Substitutions in a nanobody designed against the RimO TRAM domain

The target was the TRAM domain of ribosomal protein uS12 methylthiotransferase RimO from Protochlamydia amoebophila: KKMIGKKIAVVVEGYHPETELLMIGRHTGQCPDIDGQVLINDGRKVKAFGEIYTVEITDVADYDLVGHVI

The starting binder was a nanobody (VHH): QVQLQESGGGLVQAGGSLRLSCAASGRTSSLYVMGWFRQAPGKEREFVTAINVGYGSTNYADSVKGRFTISRDNAKNTAYLQMNSLKPEDTAVYYCAGIGLSSRSSGYRFHYWGQGTQVTVSS

Predicted complex (target, then binder):
Amino acid sequence: KKMIGKKIAVVVEGYHPETELLMIGRHTGQCPDIDGQVLINDGRKVKAFGEIYTVEITDVADYDLVGHVI
Amino acid sequence: QVQLQESGGGLVQAGGSLRLSCAASGRTSSLYVMGWFRQAPGKEREFVTAINVGYGSTNYADSVKGRFTISRDNAKNTAYLQMNSLKPEDTAVYYCAGIGLSSRSSGYRFHYWGQGTQVTVSS
């Protein structure tokens, strides 16, 4: 909830495992084995996987952040 | 929480057309993708098509490209599957499905499912 509207650095790792309509990324954190997953609802500006993009967070759930690349 | 309800299934001749509807209700603001899967008797469930709710991009299984079209009416929270040039091989139970977030699931899979609607294509 407090994350909504924040702009964070996210490594965009690839497409969602069940559809190419979404992408999955990981925000840069100190503990890489902890869930830092970000669901990318609009990744149209992504040019290459494995790169860092700025993502604006638009929704939060127990397991995921959701946002779009700006 | 999101509920999905399919309608529009039935019996149709080969070469004919049919339109399925999937109405979403509940917390639909957290629904990002709607789509359709199908399962014929004795076979595994297979992906048919999906649409991104926000920007409208679509994806189709190769077996239905050019014959099936997914669309969405955002005001009604309803996805439609227009099925043209139907073949007996399209006979299946068609399930509406969705990707969304809730406190009980992650967005890494289609989590929301309708009960299914039967489509039967006679030769």

The site combined target strands bearing Ile24, Gln37, Leu39, Asp59, Ala61, Asp64 and Val66 with loops spanning His16 to Leu22 and Asn41 to Arg44. It offered aliphatic side chains among polar, often acidic, neighbours, and all three binder CDRs reached it. Numbering is sequential along each chain and follows no antibody scheme. All structures and binding outcomes here were predicted computationally, not measured. Each variant was compared with the parent sequence, meaning the best design up to that point.

The predicted affinity conferred by Ser57Trp + Ser105Pro + Tyr108Thr trailed that of the parent sequence. Binder Trp57 reached target Asp42 and Arg44, and Pro105 settled against target Tyr63. Position 108, however, exchanged target Ile24, Gln37 and Asp64 for Pro17, and binder Asn52 lost its hydrogen bond to the target Asn41 backbone. The losses may have outweighed the gains, but no single substitution could be blamed.

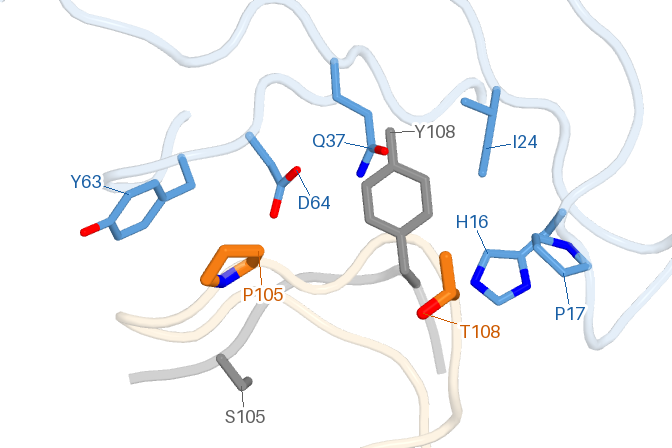
Tyr108Thr and Ser105Pro near target Pro17, Ile24, Gln37, Tyr63 and Asp64, with old side chains gray, new ones orange and target residues blue. In every panel, a dashed line is a polar contact in that particular model; the description keeps to bonds found in a majority of the models.

Predicted affinity class for Asn52Lys: improved. The CDR2 asparagine had hydrogen-bonded to both the side chain and backbone of target Asn41. Lysine kept those bonds and also packed against target Leu22 and Asn41. Its long methylene chain probably supplied nonpolar contact while its amine remained a hydrogen-bond donor. Lys52 was carried forward.

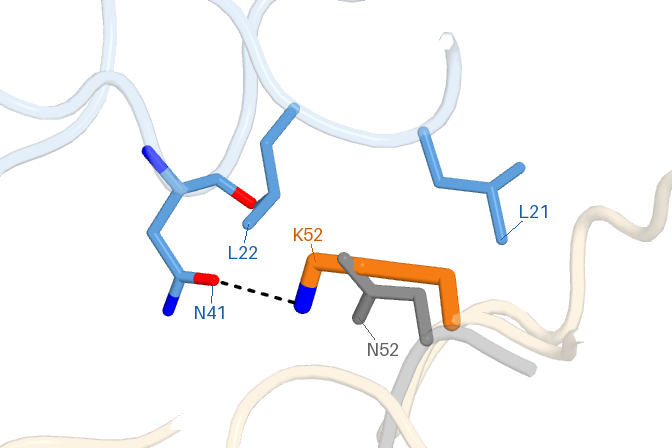
Asn52Lys with target Leu21, Leu22 and Asn41.

Consider Ile99Ala, which was predicted to worsen binding greatly. The CDR3 isoleucine had rested against target Leu22, which alanine scarcely reached. Binder Tyr32 also lost its hydrogen bond to target Asp59, although binder Phe110 gained contact with target Thr19. Trimming the side chain to a methyl group probably left a gap in the hydrophobic packing.

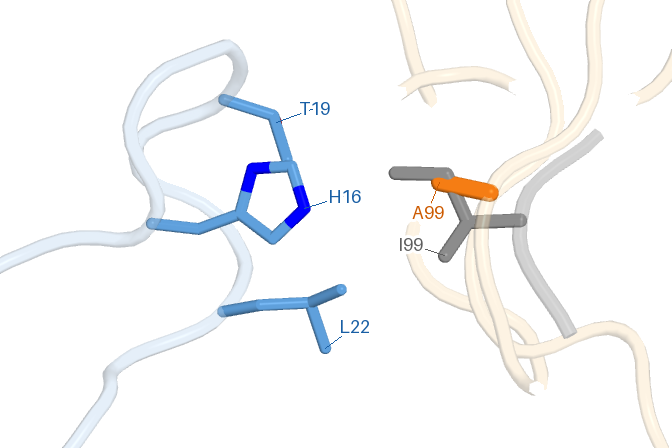
Ile99Ala with target His16, Thr19 and Leu22.

The modelled affinity conferred by Thr58Ser roughly equalled that of the parent sequence. Either residue at this CDR2 position only grazed target Leu21, so the threonine methyl group appeared to contribute little. Thr58 stayed.

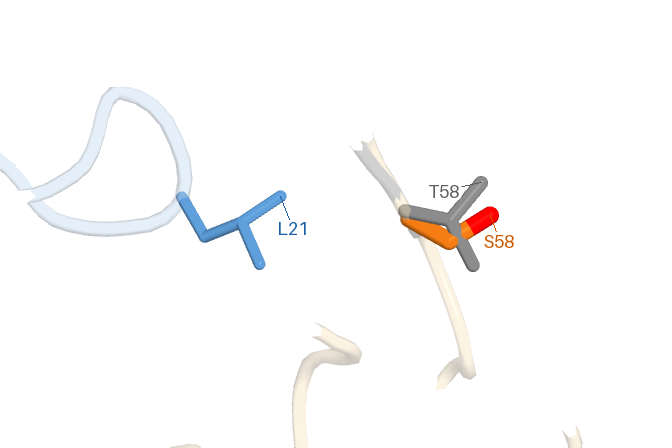
Thr58Ser with target Leu21.

Computed affinity class for Gly107Glu: compromised. The CDR3 glycine had hydrogen-bonded through its backbone to target His16. Glutamate made no lasting target contact, though binder Tyr108 now lay against that histidine. The lost bond was a plausible cause, and a negative charge may also have suited this acidic surface poorly.

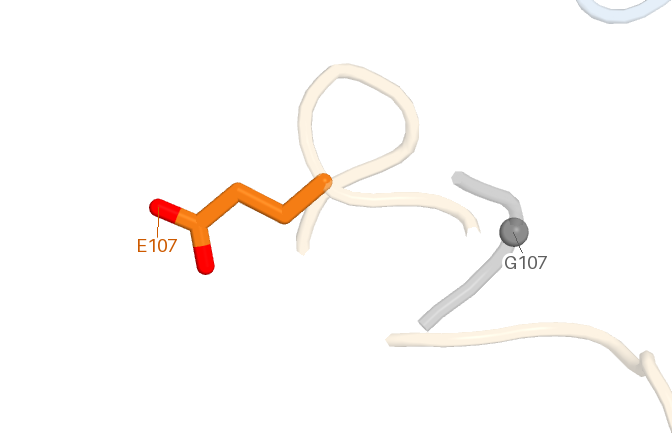
Gly107Glu, with the old binder superimposed on the new pose and no target residue near enough to draw.

Consider Ile99Val, which worsened predicted binding, though less severely than alanine had. Valine still packed against target Leu22, while binder Tyr108 gained a backbone hydrogen bond to target His16 and binder Phe110 met target Thr19. These contacts did not explain the decline. Together, the two substitutions at position 99 suggested that the full bulk of isoleucine mattered.

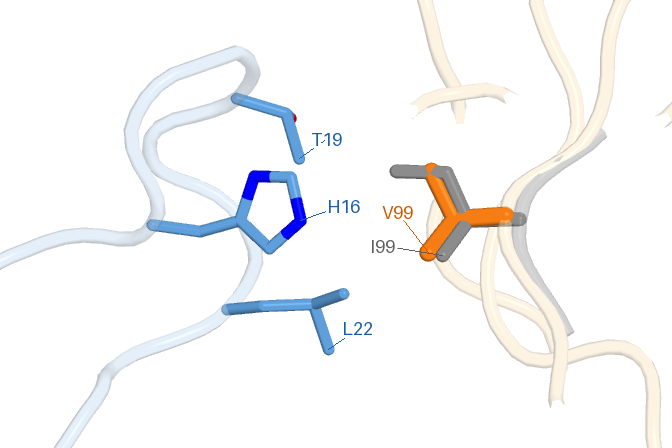
Ile99Val with target His16, Thr19 and Leu22.

The expected affinity conferred by Ile51Val was about that of the parent sequence. This was the same chemical change as before, but at a CDR2 position where both residues merely brushed target Leu21. The missing carbon apparently mattered little there, and Ile51 was retained.

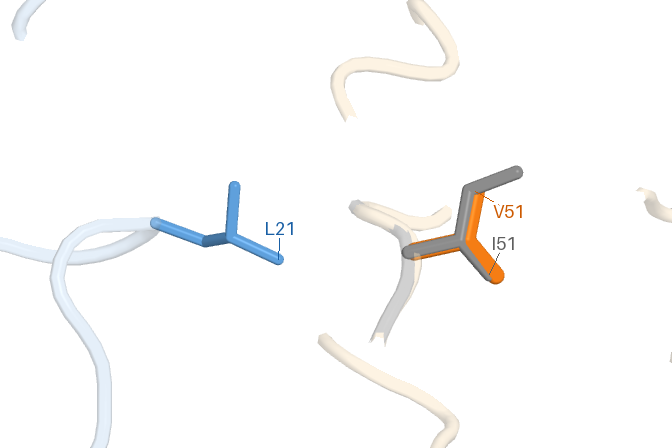
Ile51Val with target Leu21.

Predicted affinity class for Asn59Gln: improved. In the parent sequence, this CDR2 asparagine only skimmed target Thr19, Glu20 and Leu21. Glutamine hydrogen-bonded to Thr19 and the Glu20 backbone, and packed against Glu20 and Leu21. An extra methylene seemed to bring the amide within reach of that target loop. Gln59 joined the parent sequence.

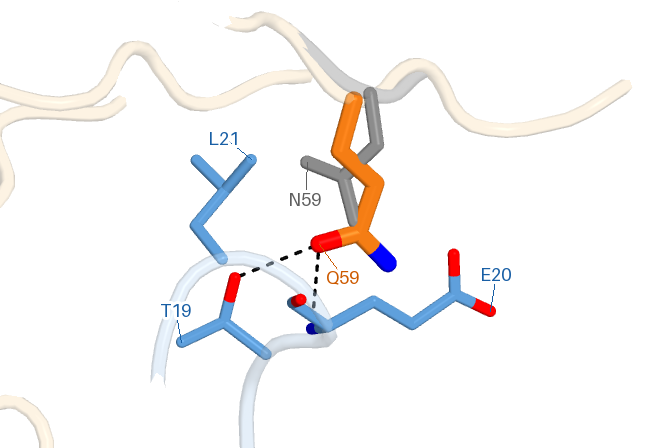
Asn59Gln with target Thr19, Glu20 and Leu21.

Consider Tyr108Gln, which left modelled binding essentially alone. The CDR3 tyrosine had covered target Ile24, Gln37, Leu39 and Asp64. Glutamine instead lay against target Pro17 and Gln37 and hydrogen-bonded to the latter, while the binder Gly107 backbone gained a bond to target Asp64. Polar contacts may have compensated for the lost ring. Tyr108 remained.

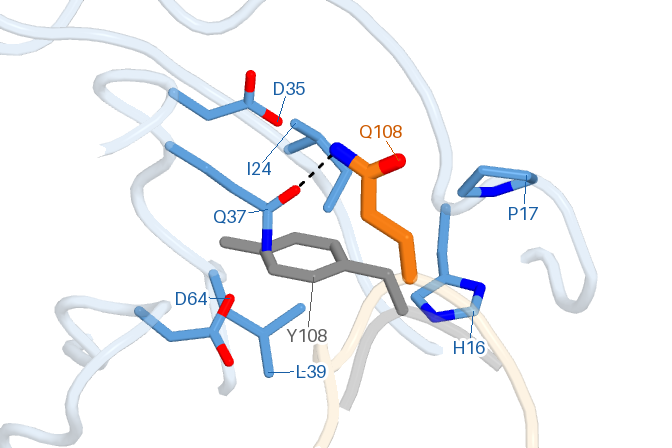
Tyr108Gln with target Pro17, Ile24, Gln37, Leu39 and Asp64.

The predicted affinity conferred by Val33Tyr + Leu101Ala fell far below that of the parent sequence. In CDR1, Val33 had contacted target Leu21 and Leu22, and in CDR3, Leu101 had contacted target Asp59 and Ala61. The variant could not be placed reliably on the target, so its contacts were unknown. Crowding by tyrosine and lost packing with alanine were both possible, but could not be separated.

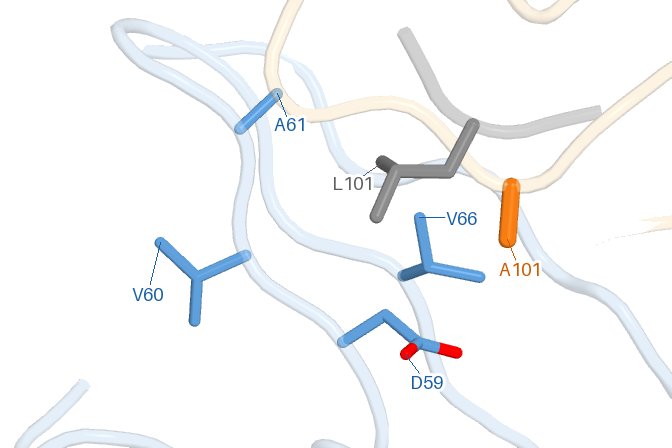
Leu101Ala with target Asp59, Val60, Ala61 and Val66, the variant superimposed on the earlier design's pose.

Modelled affinity class for Gly107Pro + Phe110Trp: improved. Proline preserved the backbone hydrogen bond to target His16 and added packing against target Leu39 and Asp64. Tryptophan stayed against target Glu18 but lacked the backbone bond that phenylalanine had made to it. Nearby, binder Leu101 gained target Val66, and binder Tyr108 lost target Asp64. Added packing or a stiffer CDR3 may have helped, although neither substitution was tested alone. Both were carried forward.

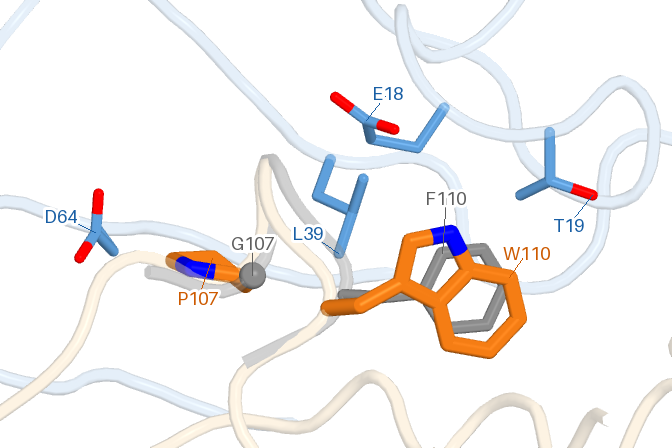
Gly107Pro and Phe110Trp with target Glu18, Thr19, Leu39 and Asp64.

Consider Ile51Val + Leu101Tyr, which was expected to worsen binding. Binder position 51 remained at the fringe of target Leu21. Leu101 had spanned target Asp59, Val60, Ala61, Asp64 and Val66, whereas tyrosine missed Asp64 and Val66. Binder Tyr108 also traded target Gln37 for Asp64. Since Ile51Val had been neutral earlier, the likelier cause was a flat ring fitting less well than branched leucine.

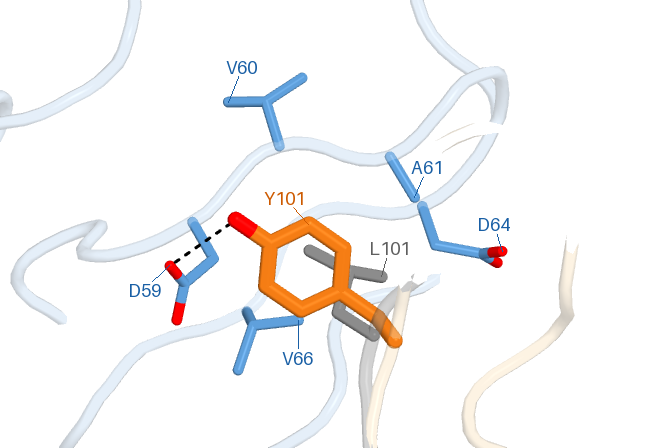
Leu101Tyr with target Asp59, Val60, Ala61, Asp64 and Val66.

The computed affinity conferred by Ser102Gly approximately matched that of the parent sequence. Both residues made only glancing contact with target Ala61, suggesting that this CDR3 hydroxyl was dispensable. The parent sequence was unchanged.

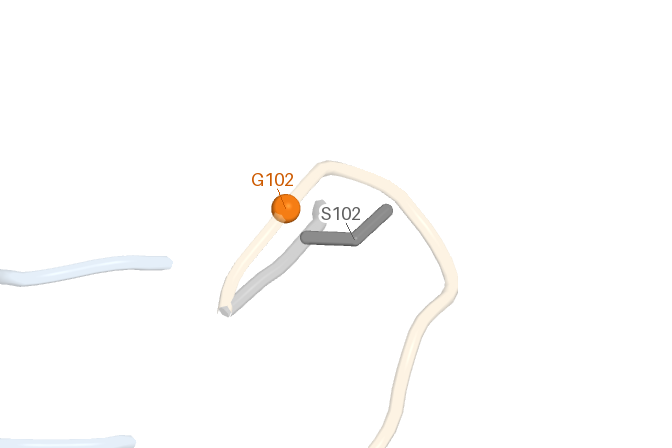
Ser102Gly, with no target residue near enough to draw.

Expected affinity class for Leu101Asn: compromised. Asparagine hydrogen-bonded to target Asp59 and the Val60 backbone, but of leucine's broad packing it retained only target Ala61. Binder Pro107 also shifted its contact from target Asp64 to Ala61. An amide must shed water to enter an interface, and the new bonds probably did not repay that cost and the lost packing. As with tyrosine, narrower coverage accompanied weaker predicted binding.

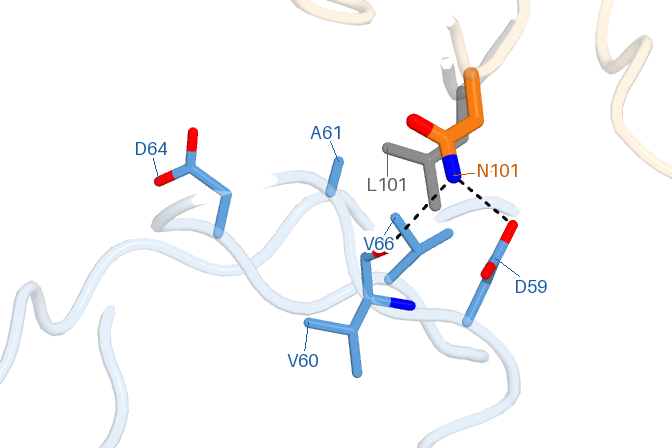
Leu101Asn with target Asp59, Val60, Ala61, Asp64 and Val66.

Consider Ser57Arg + Thr58Asn + Gln59Asn, which left predicted binding about where it was. Binder Asn59 replaced glutamine's network with a hydrogen bond to target Glu20. Arg57 packed against target Leu21, which serine had hardly reached, while position 58 stayed marginal. The arginine may have offset the shortening at position 59. None of these substitutions was kept.

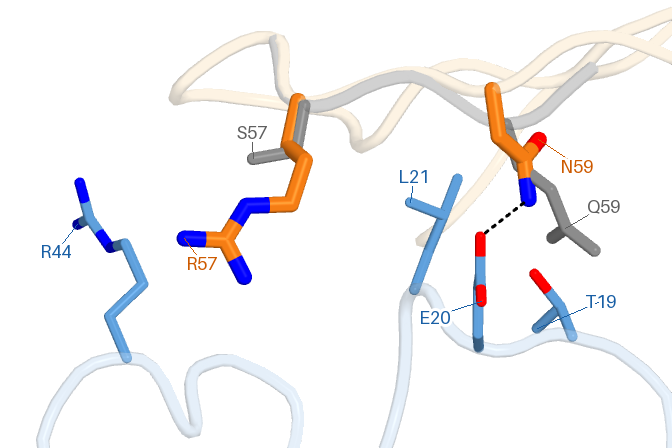
Gln59Asn and Ser57Arg with target Thr19, Glu20, Leu21 and Arg44.

The modelled affinity conferred by Thr58Asn alone was on a par with that of the parent sequence. Like threonine and serine, asparagine only brushed target Leu21, so this position seemed indifferent among small polar residues. Thr58 again stayed.

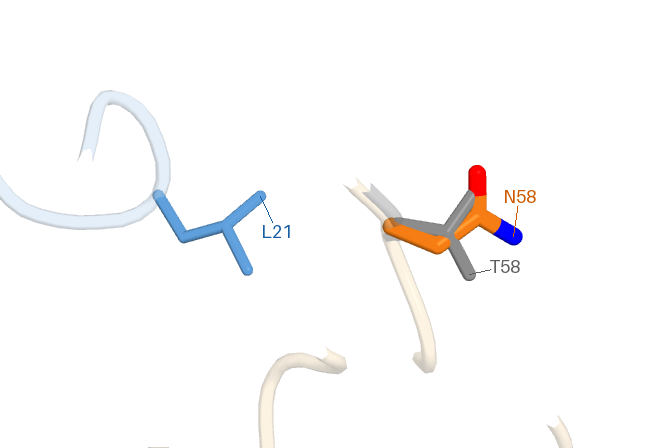
Thr58Asn with target Leu21.

Predicted affinity class for Pro107Val: essentially unaltered. Valine reproduced the backbone hydrogen bond to target His16 and the packing against target Leu39 and Asp64, although binder Leu101 lost contact with target Val60 and Val66. This suggested that a compact nonpolar side chain sufficed without proline's ring constraint. Pro107 was retained.

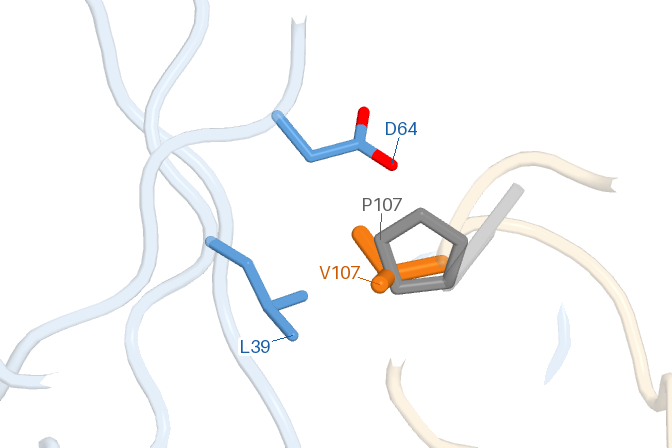
Pro107Val with target Leu39 and Asp64.

Consider Ser57Arg + Gln59Asn + His111Arg, which made little difference to computed binding. Binder Asn59 this time formed no hydrogen bond and only skimmed target Thr19, Glu20 and Leu21. Arg57 again lay against target Leu21, and binder Tyr32 gained target Leu22. Neither residue at CDR3 position 111 engaged the target consistently. Compensation by new packing, or by positive charge near an acidic surface, was plausible. The variant was not adopted.

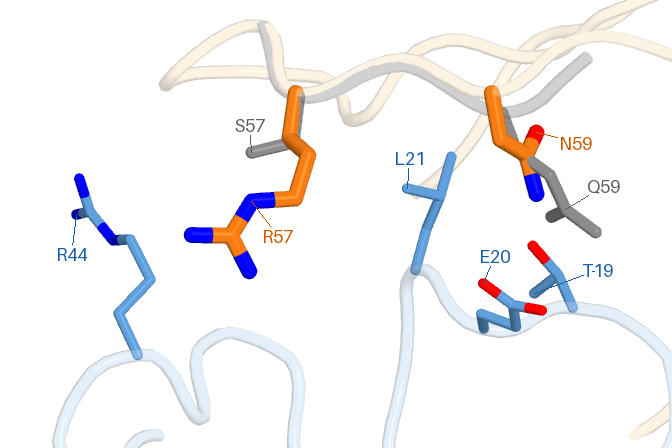
Gln59Asn and Ser57Arg beside target Thr19, Glu20, Leu21 and Arg44.

The predicted affinity conferred by Ser29Arg + Ser102Gly + Ser105Val exceeded that of the parent sequence. CDR1 position 29 had no stable target contact before or after. Gly102 and Val105 kept the serines' faint contacts with target Ala61 and Asp64, respectively, and both now grazed target Asp62. The clearest gain was a hydrogen bond from the binder Arg104 backbone to that aspartate, perhaps reflecting an adjustment of CDR3. Ser102Gly alone had been neutral, and no individual substitution could be credited. All three were kept.

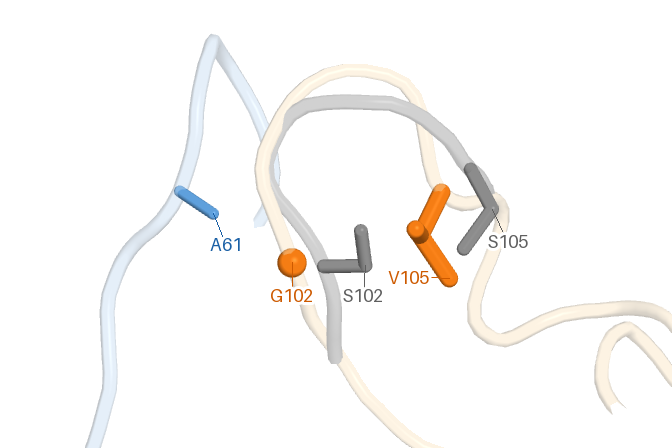
Ser102Gly and Ser105Val with target Ala61.

That variant was the best design overall, with predicted binding far better than at the start and a confidently modelled interface. It carried Ser29Arg + Asn52Lys + Asn59Gln + Ser102Gly + Ser105Val + Gly107Pro + Phe110Trp.

Its sequence was: QVQLQESGGGLVQAGGSLRLSCAASGRTRSLYVMGWFRQAPGKEREFVTAIKVGYGSTQYADSVKGRFTISRDNAKNTAYLQMNSLKPEDTAVYYCAGIGLGSRVSPYRWHYWGQGTQVTVSS

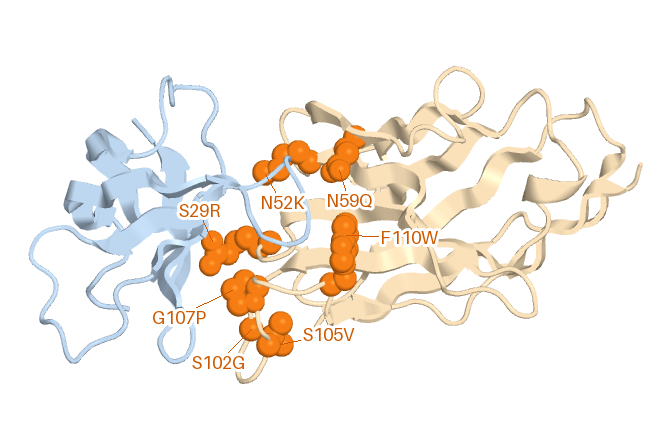
The whole final complex, with the target pale blue, the binder pale orange and side chains that differ from the start shown as orange spheres.

For this target, the predictions favored well-fitted aliphatic side chains at two places: binder Ile99 and Val33 on the target loop bearing Leu21 and Leu22, and binder Leu101 across the target surface around Ala61 and Val66. In CDR2 they favored long polar side chains that both packed and hydrogen-bonded, with Lys52 at target Asn41 and Gln59 at target Thr19 and Glu20, although Asn59 was tolerated in variants carrying Arg57. At binder position 107, proline and valine served similarly, covering target Leu39 while preserving the backbone bond to target His16.

Binder aromatics completed the modelled interface: Tyr32 at target Leu39, Asn41, Asp59 and Val66; Tyr55 at target Asp42 and Arg44; Trp110 at target Glu18; and Tyr108, replaceable by glutamine, at target Ile24, Gln37 and Leu39. Peripheral binder positions 51, 58 and 102 tolerated small changes, while Arg29, Gly102 and Val105 were favored as a group. The predictions argued against shortening Ile99, placing glutamate at position 107, or exchanging Leu101 for a large ring or a small polar residue, even one that added hydrogen bonds.